# Minibinder mutations against chorismate dehydratase

Target, chorismate dehydratase: MLFGKIDYLNLLPFHVFLKRYPLQNAVKKSIEYKKGVPSKLCKDLYYARVDAAVISSVESRRSKYKTLDFGICSKKGVKSVLVRKNSPKRLDPASMSSNMLSKILSLDGEVIIGDNALKAYLKDGKDAFYDMGEVWNAKTGLPFVFGRFTYIKNKSGYKKLVKEFLKHKIKIPRYIIENYAATRGVKSSDIKWYLNFISYKMGIKEKKSLKKFLNEAKKFNFDPK

Starting minibinder: MDREDKLLLFYMFAGQFMTDKQFARFRRLYKAGKYRRAYRFMQAQYVRFEAAGDKTGPSAAEREFLRRFYDKYMASEDFRRFFASFSDN

The predicted pose of the binder on its target:
């Protein structure tokens, strides 16, 4: 069981869960030492450096990939996938799904994602940005799926792992929240607040929304690379 | 650390620094059970990676992490003896 992860706040509950999950010792040691290594998850999964990852929902469509009903989802606002108002149009090379979503929503401005986006949102306030989860929900009545758990082998192992993760809300120890707050330059209360906008179980509405998004993306001759 | 753990840790380490082409070659050896050859290939590519310095991909902090990991596990006497024990035909 080899999986890659993005070290973003939106997956913090999953990272905490993995520390306590019965993994091989080598996997546990790798997780401990990966803190200083940037994630190249789409390439790592494509070249089988790992056999599972949470990747862009657009990239999860490749025929060689299999998926489970674990995603990075928001019902409405997501606070970390933004377009800055009154700014030059600029796409973020790190996120195909977010760039495509900005085009589908016809939003003009700088696309900002991840922990840097959350920090900017907290600093500059909600009126400085379009929150793309919120705009999508206002337009469609649906939640949005930004990332999806994707694997290439070990279906039974990953089904068990994902089932256990989704079974209960993960309590995050205070020292872990404080460490992430310090390294991201935000308050611990901001992280707790932010995680309330993130959900992981892909139900009927999430799957419907992903199908709608991918159909809209076809207008732009999207290539999931 | 048992046999399966050593092989898994080795595979994961190789993926952290190799280019896509280098890793594809490494993976072919690994999947064929040619672990002694895969280990020698990894060592050769790691020497090149270290020699390239800060001009290639990973940050200085990431390179330091990889160096500590390499020294502790990949270059250890335990790992060297383990991989030398394979006869790749």
């Amino acid at each position: 069981m080899l999986f890659g992860k993005i070290d973003y706040l939106n997956l913090l509950p999953f990272h905490v869960f993995l520390k306590r999950y019965p993994l091989q010792n080598a996997v546990k040691k790798s997780i401990e030492y990966k803190k200083g290594v940037p994630s190249k998850l789409c390439k790592d999964l494509y070249y089988a450096r790992v056999d599972a990852a949470v990747i862009s929902s657009v990239e999860s469509r490749r025929s060689k990939y299999k998926t489970l009903d674990f995603g990075i989802c928001s019902k409405k606002g997501v606070k970390s996938v933004l377009v800055r108002k009154n700014s030059p149009k600029r796409l973020d090379p790190a996120s195909m799904s977010s760039n495509m979503l900005s085009k589908i929503l016809s939003l003009d401005g700088e696309v900002i994602i991840g922990d840097n986006a959350l920090k900017a949102y907290l600093k500059d306030g909600k009126d400085a940005f379009y929150d793309m989860g919120e705009v999508w929900n206002a337009k469609t009545g649906l939640p949005f799926v930004f990332g999806r758990f994707t694997y290439i082998k070990n279906k039974s192992g990953y089904k068990k792992l994902v089932k256990e993760f989704l079974k209960h809300k993960i309590k995050i120890p205070r020292y872990i929240i404080e460490n992430y707050a310090a390294t991201r330059g935000v308050k611990s209360s901001d992280i707790k607040w932010y995680l309330n906008f993130i959900s992981y179980k892909m139900g009927i509405k999430e799957k419907k929304s992903l199908k709608k998004f991918l159909n809209e993306a076809k207008k732009f001759n999207f290539d999931p690379k | 650390m048992d046999r399966e753990d050593k092989l898994l840790l080795f595979y994961m380490f190789a993926g952290q620094f190799m280019t896509d082409k280098q890793f594809a070659r490494f993976r072919r050896l690994y999947k064929a059970g040619k672990y002694r050859r895969a280990y020698r290939f990894m060592q050769a590519q790691y020497v090149r990676f270290e020699a390239a310095g800060d001009k290639t991909g990973p940050s200085a902090a990431e390179r330091e992490f990889l160096r500590r990991f390499y020294d502790k596990y990949m270059a250890s006497e335990d790992f060297r003896r383990f991989f030398a024990s394979f006869s790749d035909n």

All structures and binding outcomes here were computed, with no experimental measurements behind them.

## Mutant 1: p.Gln16Ile and p.Arg27Leu

The starting design served as the first parent. Binder Gln16, in helix 1, lay against target Lys34, and binder Arg27, in helix 2, against target Ala48. Predicted binding after p.Gln16Ile and p.Arg27Leu was far weaker, and the parent was kept. The mutant could not be placed reliably on the target. Exchanging long polar side chains for branched hydrocarbons may have spoiled the fit, but neither mutation could be singled out.

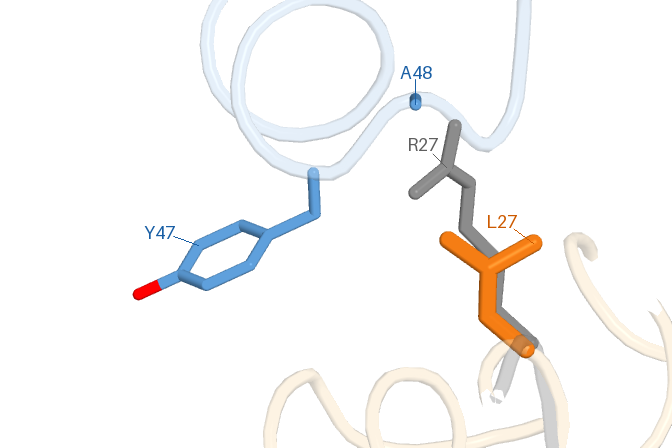
Binder p.Arg27Leu overlaid on the parent's pose near target Tyr47 and Ala48, with the old side chain gray, the new one orange and target residues blue. Each close-up shows one of several predicted models, with close polar atoms joined by dashes; only those that persist from model to model count as bonds in the text.

## Mutant 2: p.Gln16Glu and p.Arg27Tyr

The same binder positions, which touched target Lys34 and Ala48, received an acid and an aromatic ring, respectively. Introducing p.Gln16Glu and p.Arg27Tyr gave a steep decline in predicted binding, so the parent stayed. No dependable bound arrangement emerged. Since glutamate should suit a neighboring lysine, suspicion fell more on the replacement of binder Arg27.

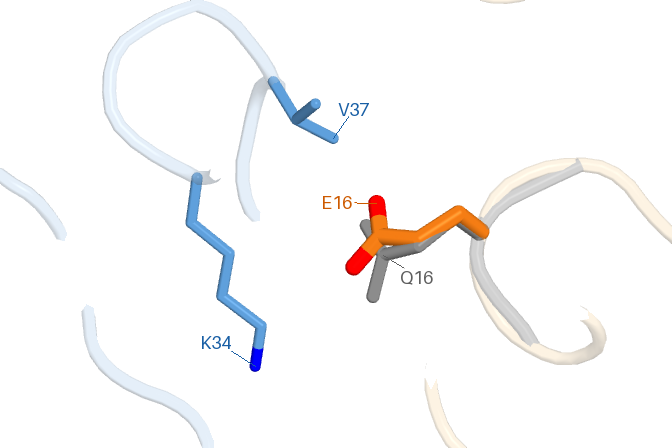
Binder p.Gln16Glu overlaid on the parent's pose, with target Lys34 and Val37.

## Mutant 3: p.Asp20Tyr

Binder Asp20, in helix 2, formed salt bridges with target Lys43 and Arg49 and rested against target Tyr47. Set against the parent, the p.Asp20Tyr mutant was far inferior in predicted binding and was dropped. Its position on the target was uncertain. A bulky, neutral ring probably could not replace a small carboxylate between positive charges.

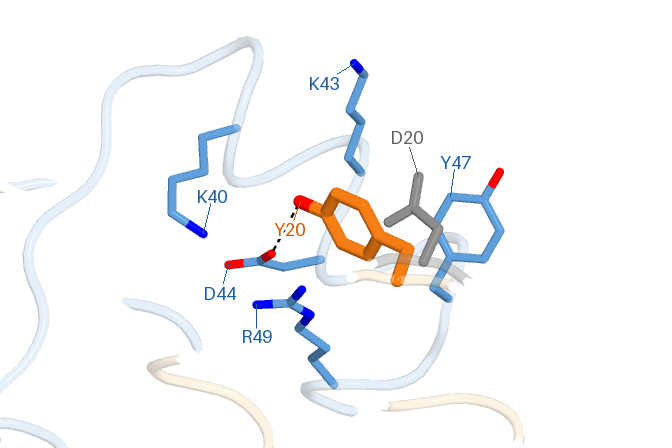
Binder p.Asp20Tyr with target Lys40, Lys43, Asp44, Tyr47 and Arg49.

## Mutant 4: p.Phe65Arg and p.Asp78Glu

Binder Phe65, in helix 4, leaned on target Tyr33, while binder Asp78, in helix 5, had no lasting target contact. Modelled binding after p.Phe65Arg and p.Asp78Glu was stronger, and this mutant became the parent. Binder Arg65 still met target Tyr33 but sat near the like charge of target Lys35, and binder Glu78 remained unengaged. These contacts did not explain the gain, and neither mutation could be credited alone.

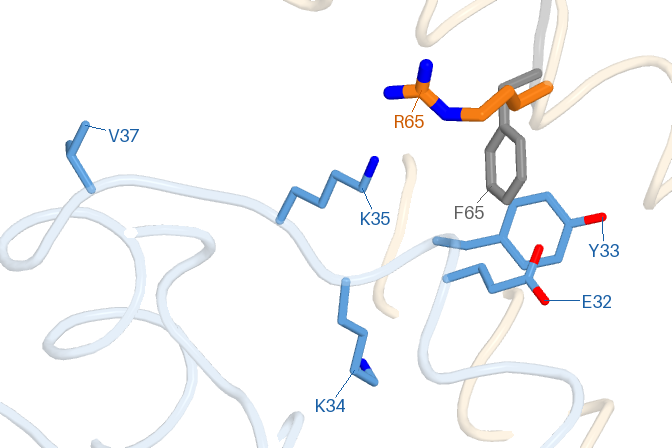
Binder p.Phe65Arg with target Glu32, Tyr33, Lys34, Lys35 and Val37.

## Mutant 5: p.Leu8Ala

Binder Leu8, in helix 1, nestled among target Leu2, Gln24, Ala26 and Val27. Introducing p.Leu8Ala produced no appreciable shift in predicted binding, and leucine was retained. The alanine only grazed target Gln24 and Ala26. The leucine's hydrophobic packing apparently contributed less than its many neighbors suggested.

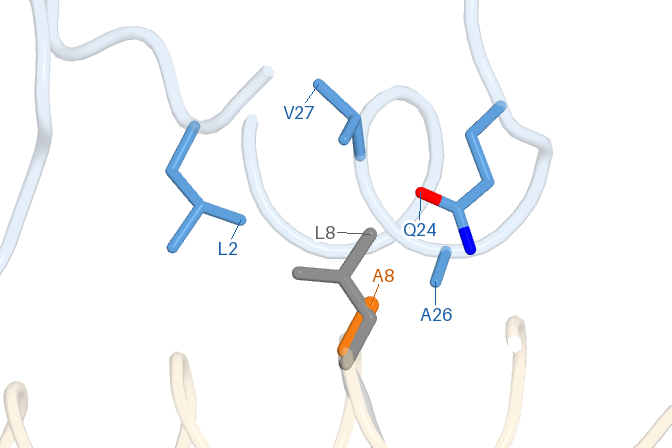
Binder p.Leu8Ala with target Leu2, Gln24, Ala26 and Val27.

## Mutant 6: p.Tyr73Met and p.Ser87Asn

Binder Tyr73, in helix 4, lay along target Lys29, whereas binder Ser87, in a loop, made no consistent contact. Compared with the parent, the mutant carrying p.Tyr73Met and p.Ser87Asn was essentially indistinguishable in computed binding and was not adopted. Neither new residue engaged the target steadily, which suggested that the contact with target Lys29 was dispensable.

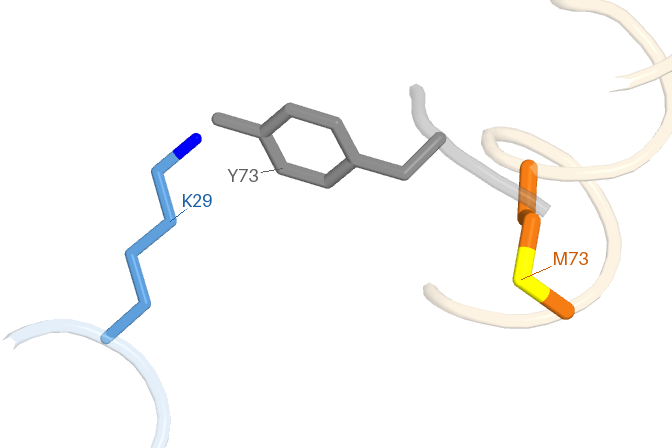
Binder p.Tyr73Met with target Lys29.

## Mutant 7: p.Ala24Ile

Binder Ala24, in helix 2, had no regular partner on the target. Predicted binding after p.Ala24Ile was stronger, and the mutation was carried forward. The isoleucine reached target Tyr47, and elsewhere binder Met12 gained contact with target Tyr33. The larger hydrophobic side chain probably covered a part of target Tyr47 that a methyl group had left exposed.

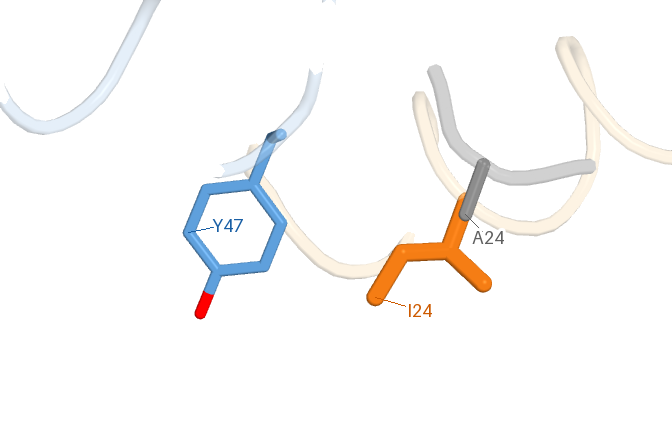
Binder p.Ala24Ile with target Tyr47.

## Mutant 8: p.Met12Arg and p.Gly15Gln

In helix 1, binder Met12 touched target Leu2, Ser30, Tyr33 and Lys34, and the backbone of binder Gly15 hydrogen-bonded to target Arg49. Introducing p.Met12Arg and p.Gly15Gln brought a large decline in predicted binding, and both were discarded.

The binder took a different pose. Its Arg12 formed salt bridges with target Glu59 and Asp223, touched target Met96 and approached the like charge of target Arg62, while its Gln15 only brushed target Ser39 and Lys43. A buried charge at binder position 12, added bulk at 15, or both may have disfavored the original site.

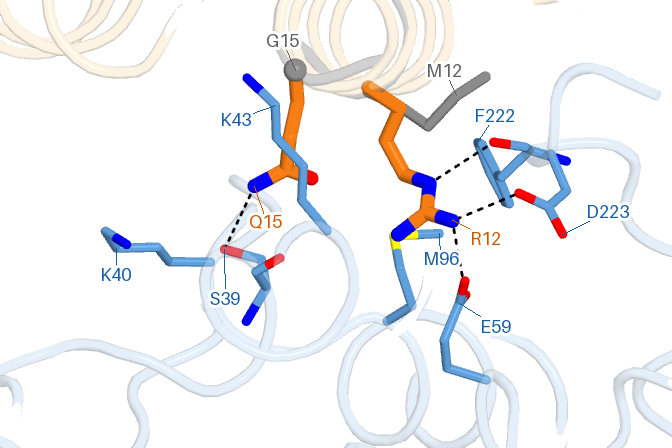
Binder p.Met12Arg and p.Gly15Gln, with the parent overlaid on the new pose, near target Ser39, Lys43, Glu59, Met96 and Asp223.

## Mutant 9: p.Thr19Tyr and p.Arg27Ile

Binder Thr19, in the loop before helix 2, hydrogen-bonded through its backbone to target Arg49, and binder Arg27 touched target Ala48. Against the parent, the mutant with p.Thr19Tyr and p.Arg27Ile was far inferior in modelled binding and was set aside. No trustworthy complex was obtained. The loop may have been disturbed, although the repeated declines on replacing binder Arg27 also implicated that residue.

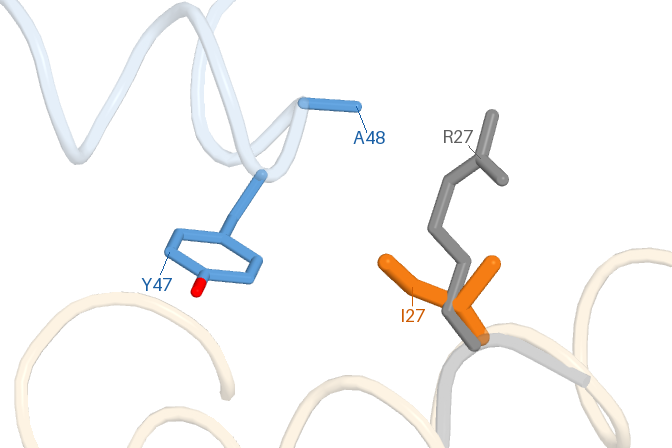
Binder p.Arg27Ile with target Tyr47 and Ala48.

## Mutant 10: p.Leu8Phe

In this parent, binder Leu8 contacted target Leu2, Ala26 and Val27. Computed binding after p.Leu8Phe was about the same, so leucine stayed. The ring kept those neighbors and added target Met1 and Ser30, while binder Arg65 came near the like charge of target Lys35. Together with the alanine result, this suggested that binder position 8 tolerated nonpolar side chains of very different sizes.

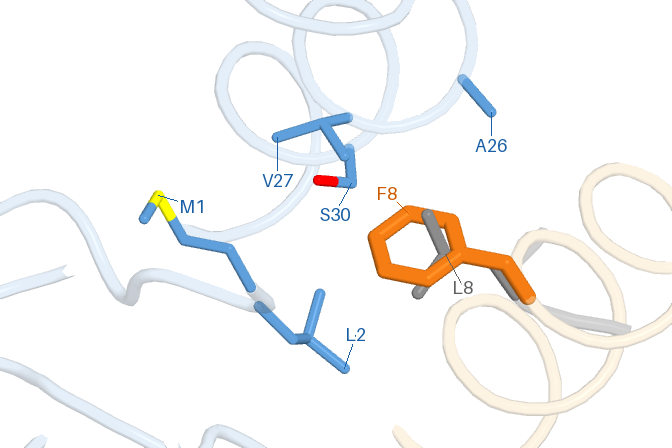
Binder p.Leu8Phe with target Met1, Leu2, Ala26, Val27 and Ser30.

## Mutant 11: p.Tyr11Ile

Binder Tyr11, in helix 1, pressed against target Leu2 and Arg49 and hydrogen-bonded to the backbone of target Ala48. Introducing p.Tyr11Ile led to a decline in predicted binding, and tyrosine was kept. The isoleucine touched only target Leu2, and binder Gln16 lost contact with target Lys34. Being shorter and lacking a hydroxyl, isoleucine probably could not tie the helix to the target loop carrying Ala48 and Arg49.

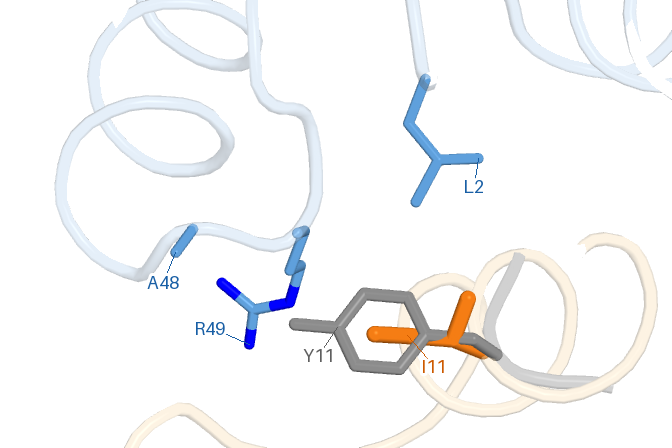
Binder p.Tyr11Ile with target Leu2, Ala48 and Arg49.

## Mutant 12: p.Glu4Tyr

Binder Glu4, early in helix 1, made only glancing contact with target Gln24. Set beside the parent, the p.Glu4Tyr mutant was about equal in predicted binding and was not taken forward. The tyrosine found no stable partner, so this position probably lay too far out for either side chain to matter.

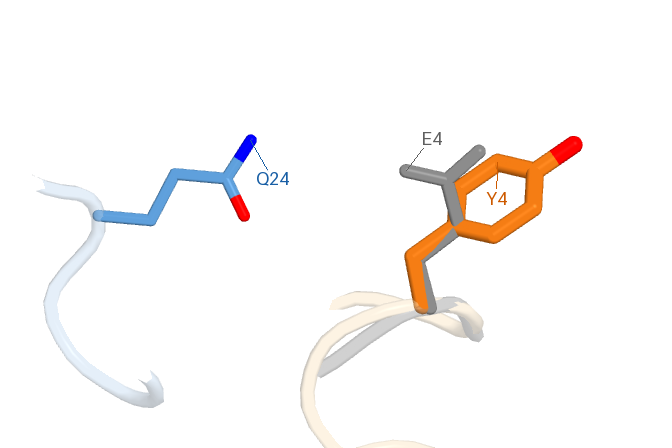
Binder p.Glu4Tyr with target Gln24.

## Mutant 13: p.Gly15Lys

Binder Gly15 made a backbone hydrogen bond to target Arg49. Binding after p.Gly15Lys was predicted to be far weaker, and glycine remained. The mutant had no convincing placement on the target. Glycine likely allowed a close approach that a long side chain obstructed, consistent with the earlier glutamine mutant, and lysine may also have been repelled by this basic surface.

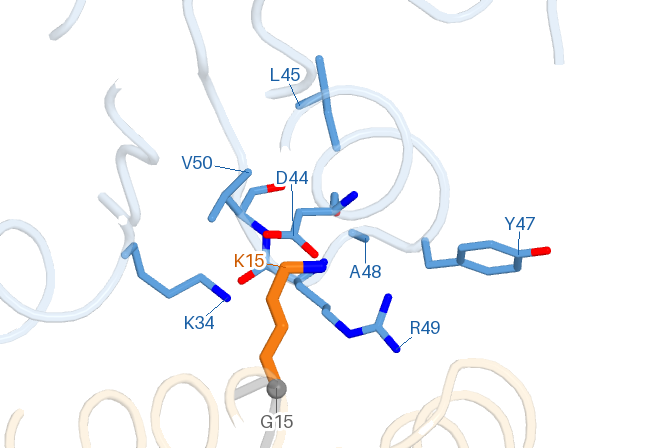
Binder p.Gly15Lys overlaid on the parent's pose, with target Lys34, Asp44, Leu45, Tyr47, Ala48, Arg49 and Val50.

## Mutant 14: p.Leu9Phe and p.Phe23Leu

Binder Leu9, in helix 1, touched target Ala26, and binder Phe23, in helix 2, lay against target Arg49. Introducing p.Leu9Phe and p.Phe23Leu caused a sharp fall in modelled binding, so the parent stood. No well-defined complex resulted. Crowding at binder position 9 and loss of the ring at 23 were both plausible causes.

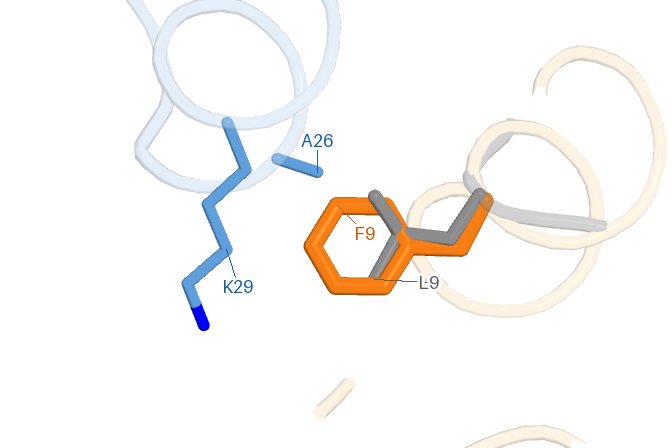
Binder p.Leu9Phe overlaid on the parent's pose, with target Ala26 and Lys29.

## Mutant 15: p.Gln16Glu and p.Arg65Lys

Binder Gln16 rested on target Tyr33 and Lys34, and binder Arg65 also met target Tyr33. Compared with the parent, the mutant carrying p.Gln16Glu and p.Arg65Lys was superior in predicted binding and replaced it. Both positions kept their packing, and binder Glu16 added a salt bridge to target Lys34. That charge pair was a plausible source of the gain, although the mutations were not separated. The result also pointed to p.Arg27Tyr as the likelier problem in mutant 2.

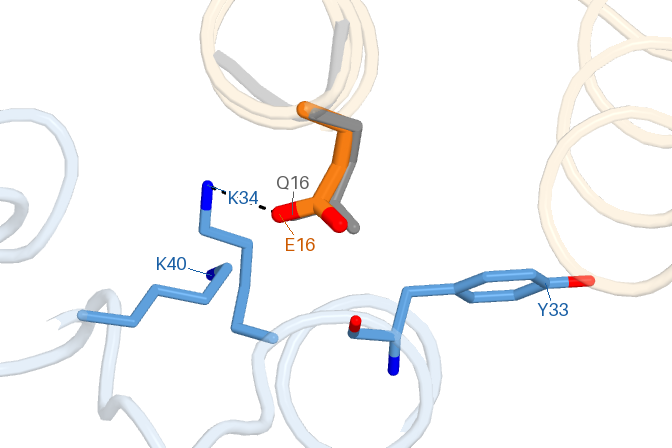
Binder p.Gln16Glu with target Tyr33, Lys34 and Lys40.

## Mutant 16: p.Asp20Glu and p.Ile24Val

Binder Asp20 paired with target Lys43 and Arg49, and both it and binder Ile24 touched target Tyr47. Computed binding after p.Asp20Glu and p.Ile24Val was far weaker, and neither was kept. Binder Glu20 still met target Tyr47 but made no salt bridges, binder Val24 had no steady contact, and binder Gly15 lost its hydrogen bond to target Arg49. Both mutations preserved chemical character, so side-chain length seemed critical at one or both positions.

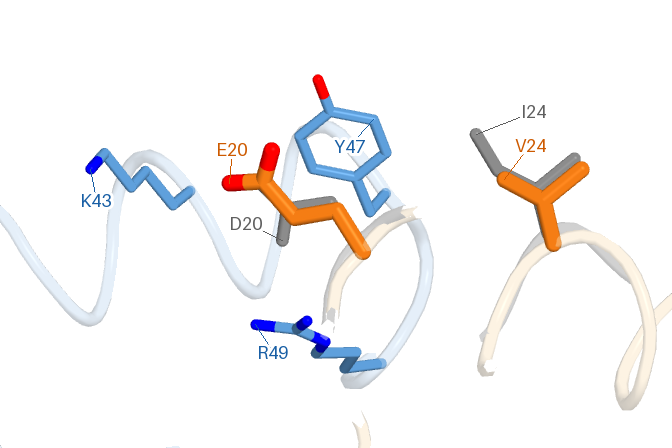
Binder p.Asp20Glu and p.Ile24Val with target Lys43, Tyr47 and Arg49.

## Mutant 17: p.Glu16Tyr

Binder Glu16 lay against target Tyr33 and Lys34, forming a salt bridge with the latter. Introducing p.Glu16Tyr gave a decline in predicted binding, and glutamate was retained. The tyrosine kept both neighbors and hydrogen-bonded to target Ser30, but the salt bridge was gone.

Elsewhere, binder Met12 lost target Tyr33 and Lys34, and binder Leu8 exchanged target Val27 for Gln24. Binder Met1 reached target Lys29, and binder Lys65 hydrogen-bonded to the backbone of target Lys35. The additions apparently did not repay the lost charge pair and methionine packing.

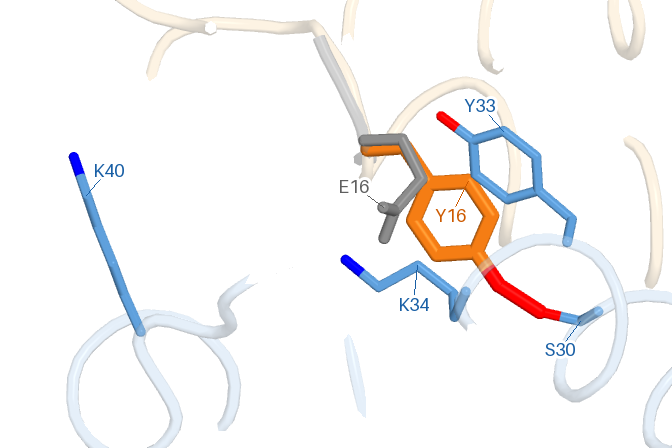
Binder p.Glu16Tyr with target Ser30, Tyr33, Lys34 and Lys40.

## Mutant 18: p.Phe23Gln

Binder Phe23 sat against target Ala48 and Arg49. Set against the parent, the p.Phe23Gln mutant was far inferior in predicted binding and was dropped. Its bound position could not be established. The broad, flat ring probably supported the target loop, or the binder's own fold, in a way that flexible glutamine could not, a reading that also fitted the earlier leucine mutant.

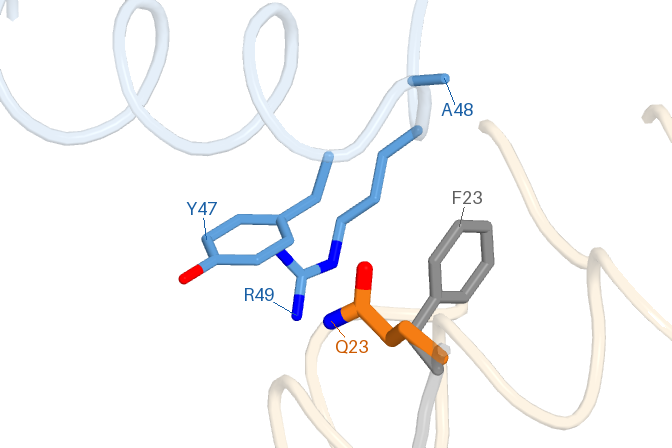
Binder p.Phe23Gln overlaid on the parent's pose, with target Tyr47, Ala48 and Arg49.

## The design with p.Gln16Glu, p.Ala24Ile, p.Phe65Lys and p.Asp78Glu

Mutant 15 ranked best in the series. Its interface was modelled with confidence, and its predicted binding was far stronger than that of the starting design.

Final minibinder: MDREDKLLLFYMFAGEFMTDKQFIRFRRLYKAGKYRRAYRFMQAQYVRFEAAGDKTGPSAAEREKLRRFYDKYMASEEFRRFFASFSDN

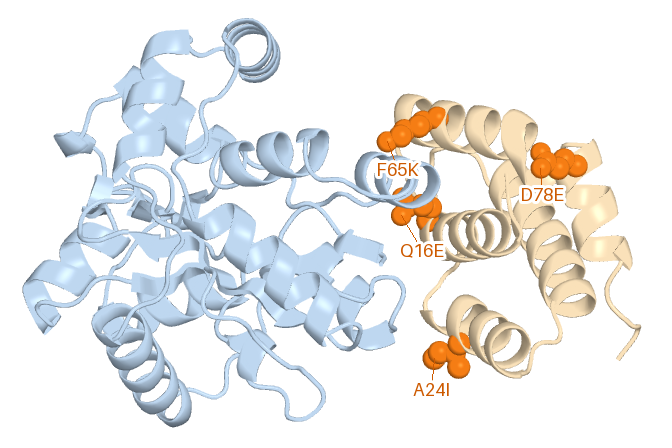
The whole final complex, with the target pale blue, the binder pale orange and the side chains that differ from the start as orange spheres.

## What the predictions favored

The predictions favored a close fit around target Lys43 and the target's Tyr47 to Arg49 stretch. On the binder, this meant a short acid at Asp20, an aromatic ring at Phe23, a hydroxyl-bearing ring at Tyr11 and a hydrophobic side chain with enough reach at Ile24. Glycine was favored at binder position 15, whose backbone joined those of binder Met18 and Thr19 in holding target Arg49. Binder Arg27 seemed worth keeping, though it was never changed alone.

Around target Tyr33 and Lys34, the favored binder combination was nonpolar Met12, acidic Glu16 and Lys65. Binder positions 4, 8, 73 and 87 tolerated the substitutions tried.

The predictions argued against long side chains at binder position 15, tyrosine in place of the acids at 16 or 20, and loss of the rings at 11 or 23. Paired mutations also cautioned against a positive charge at 12, and against lengthening the acid at 20 while shortening the side chain at 24.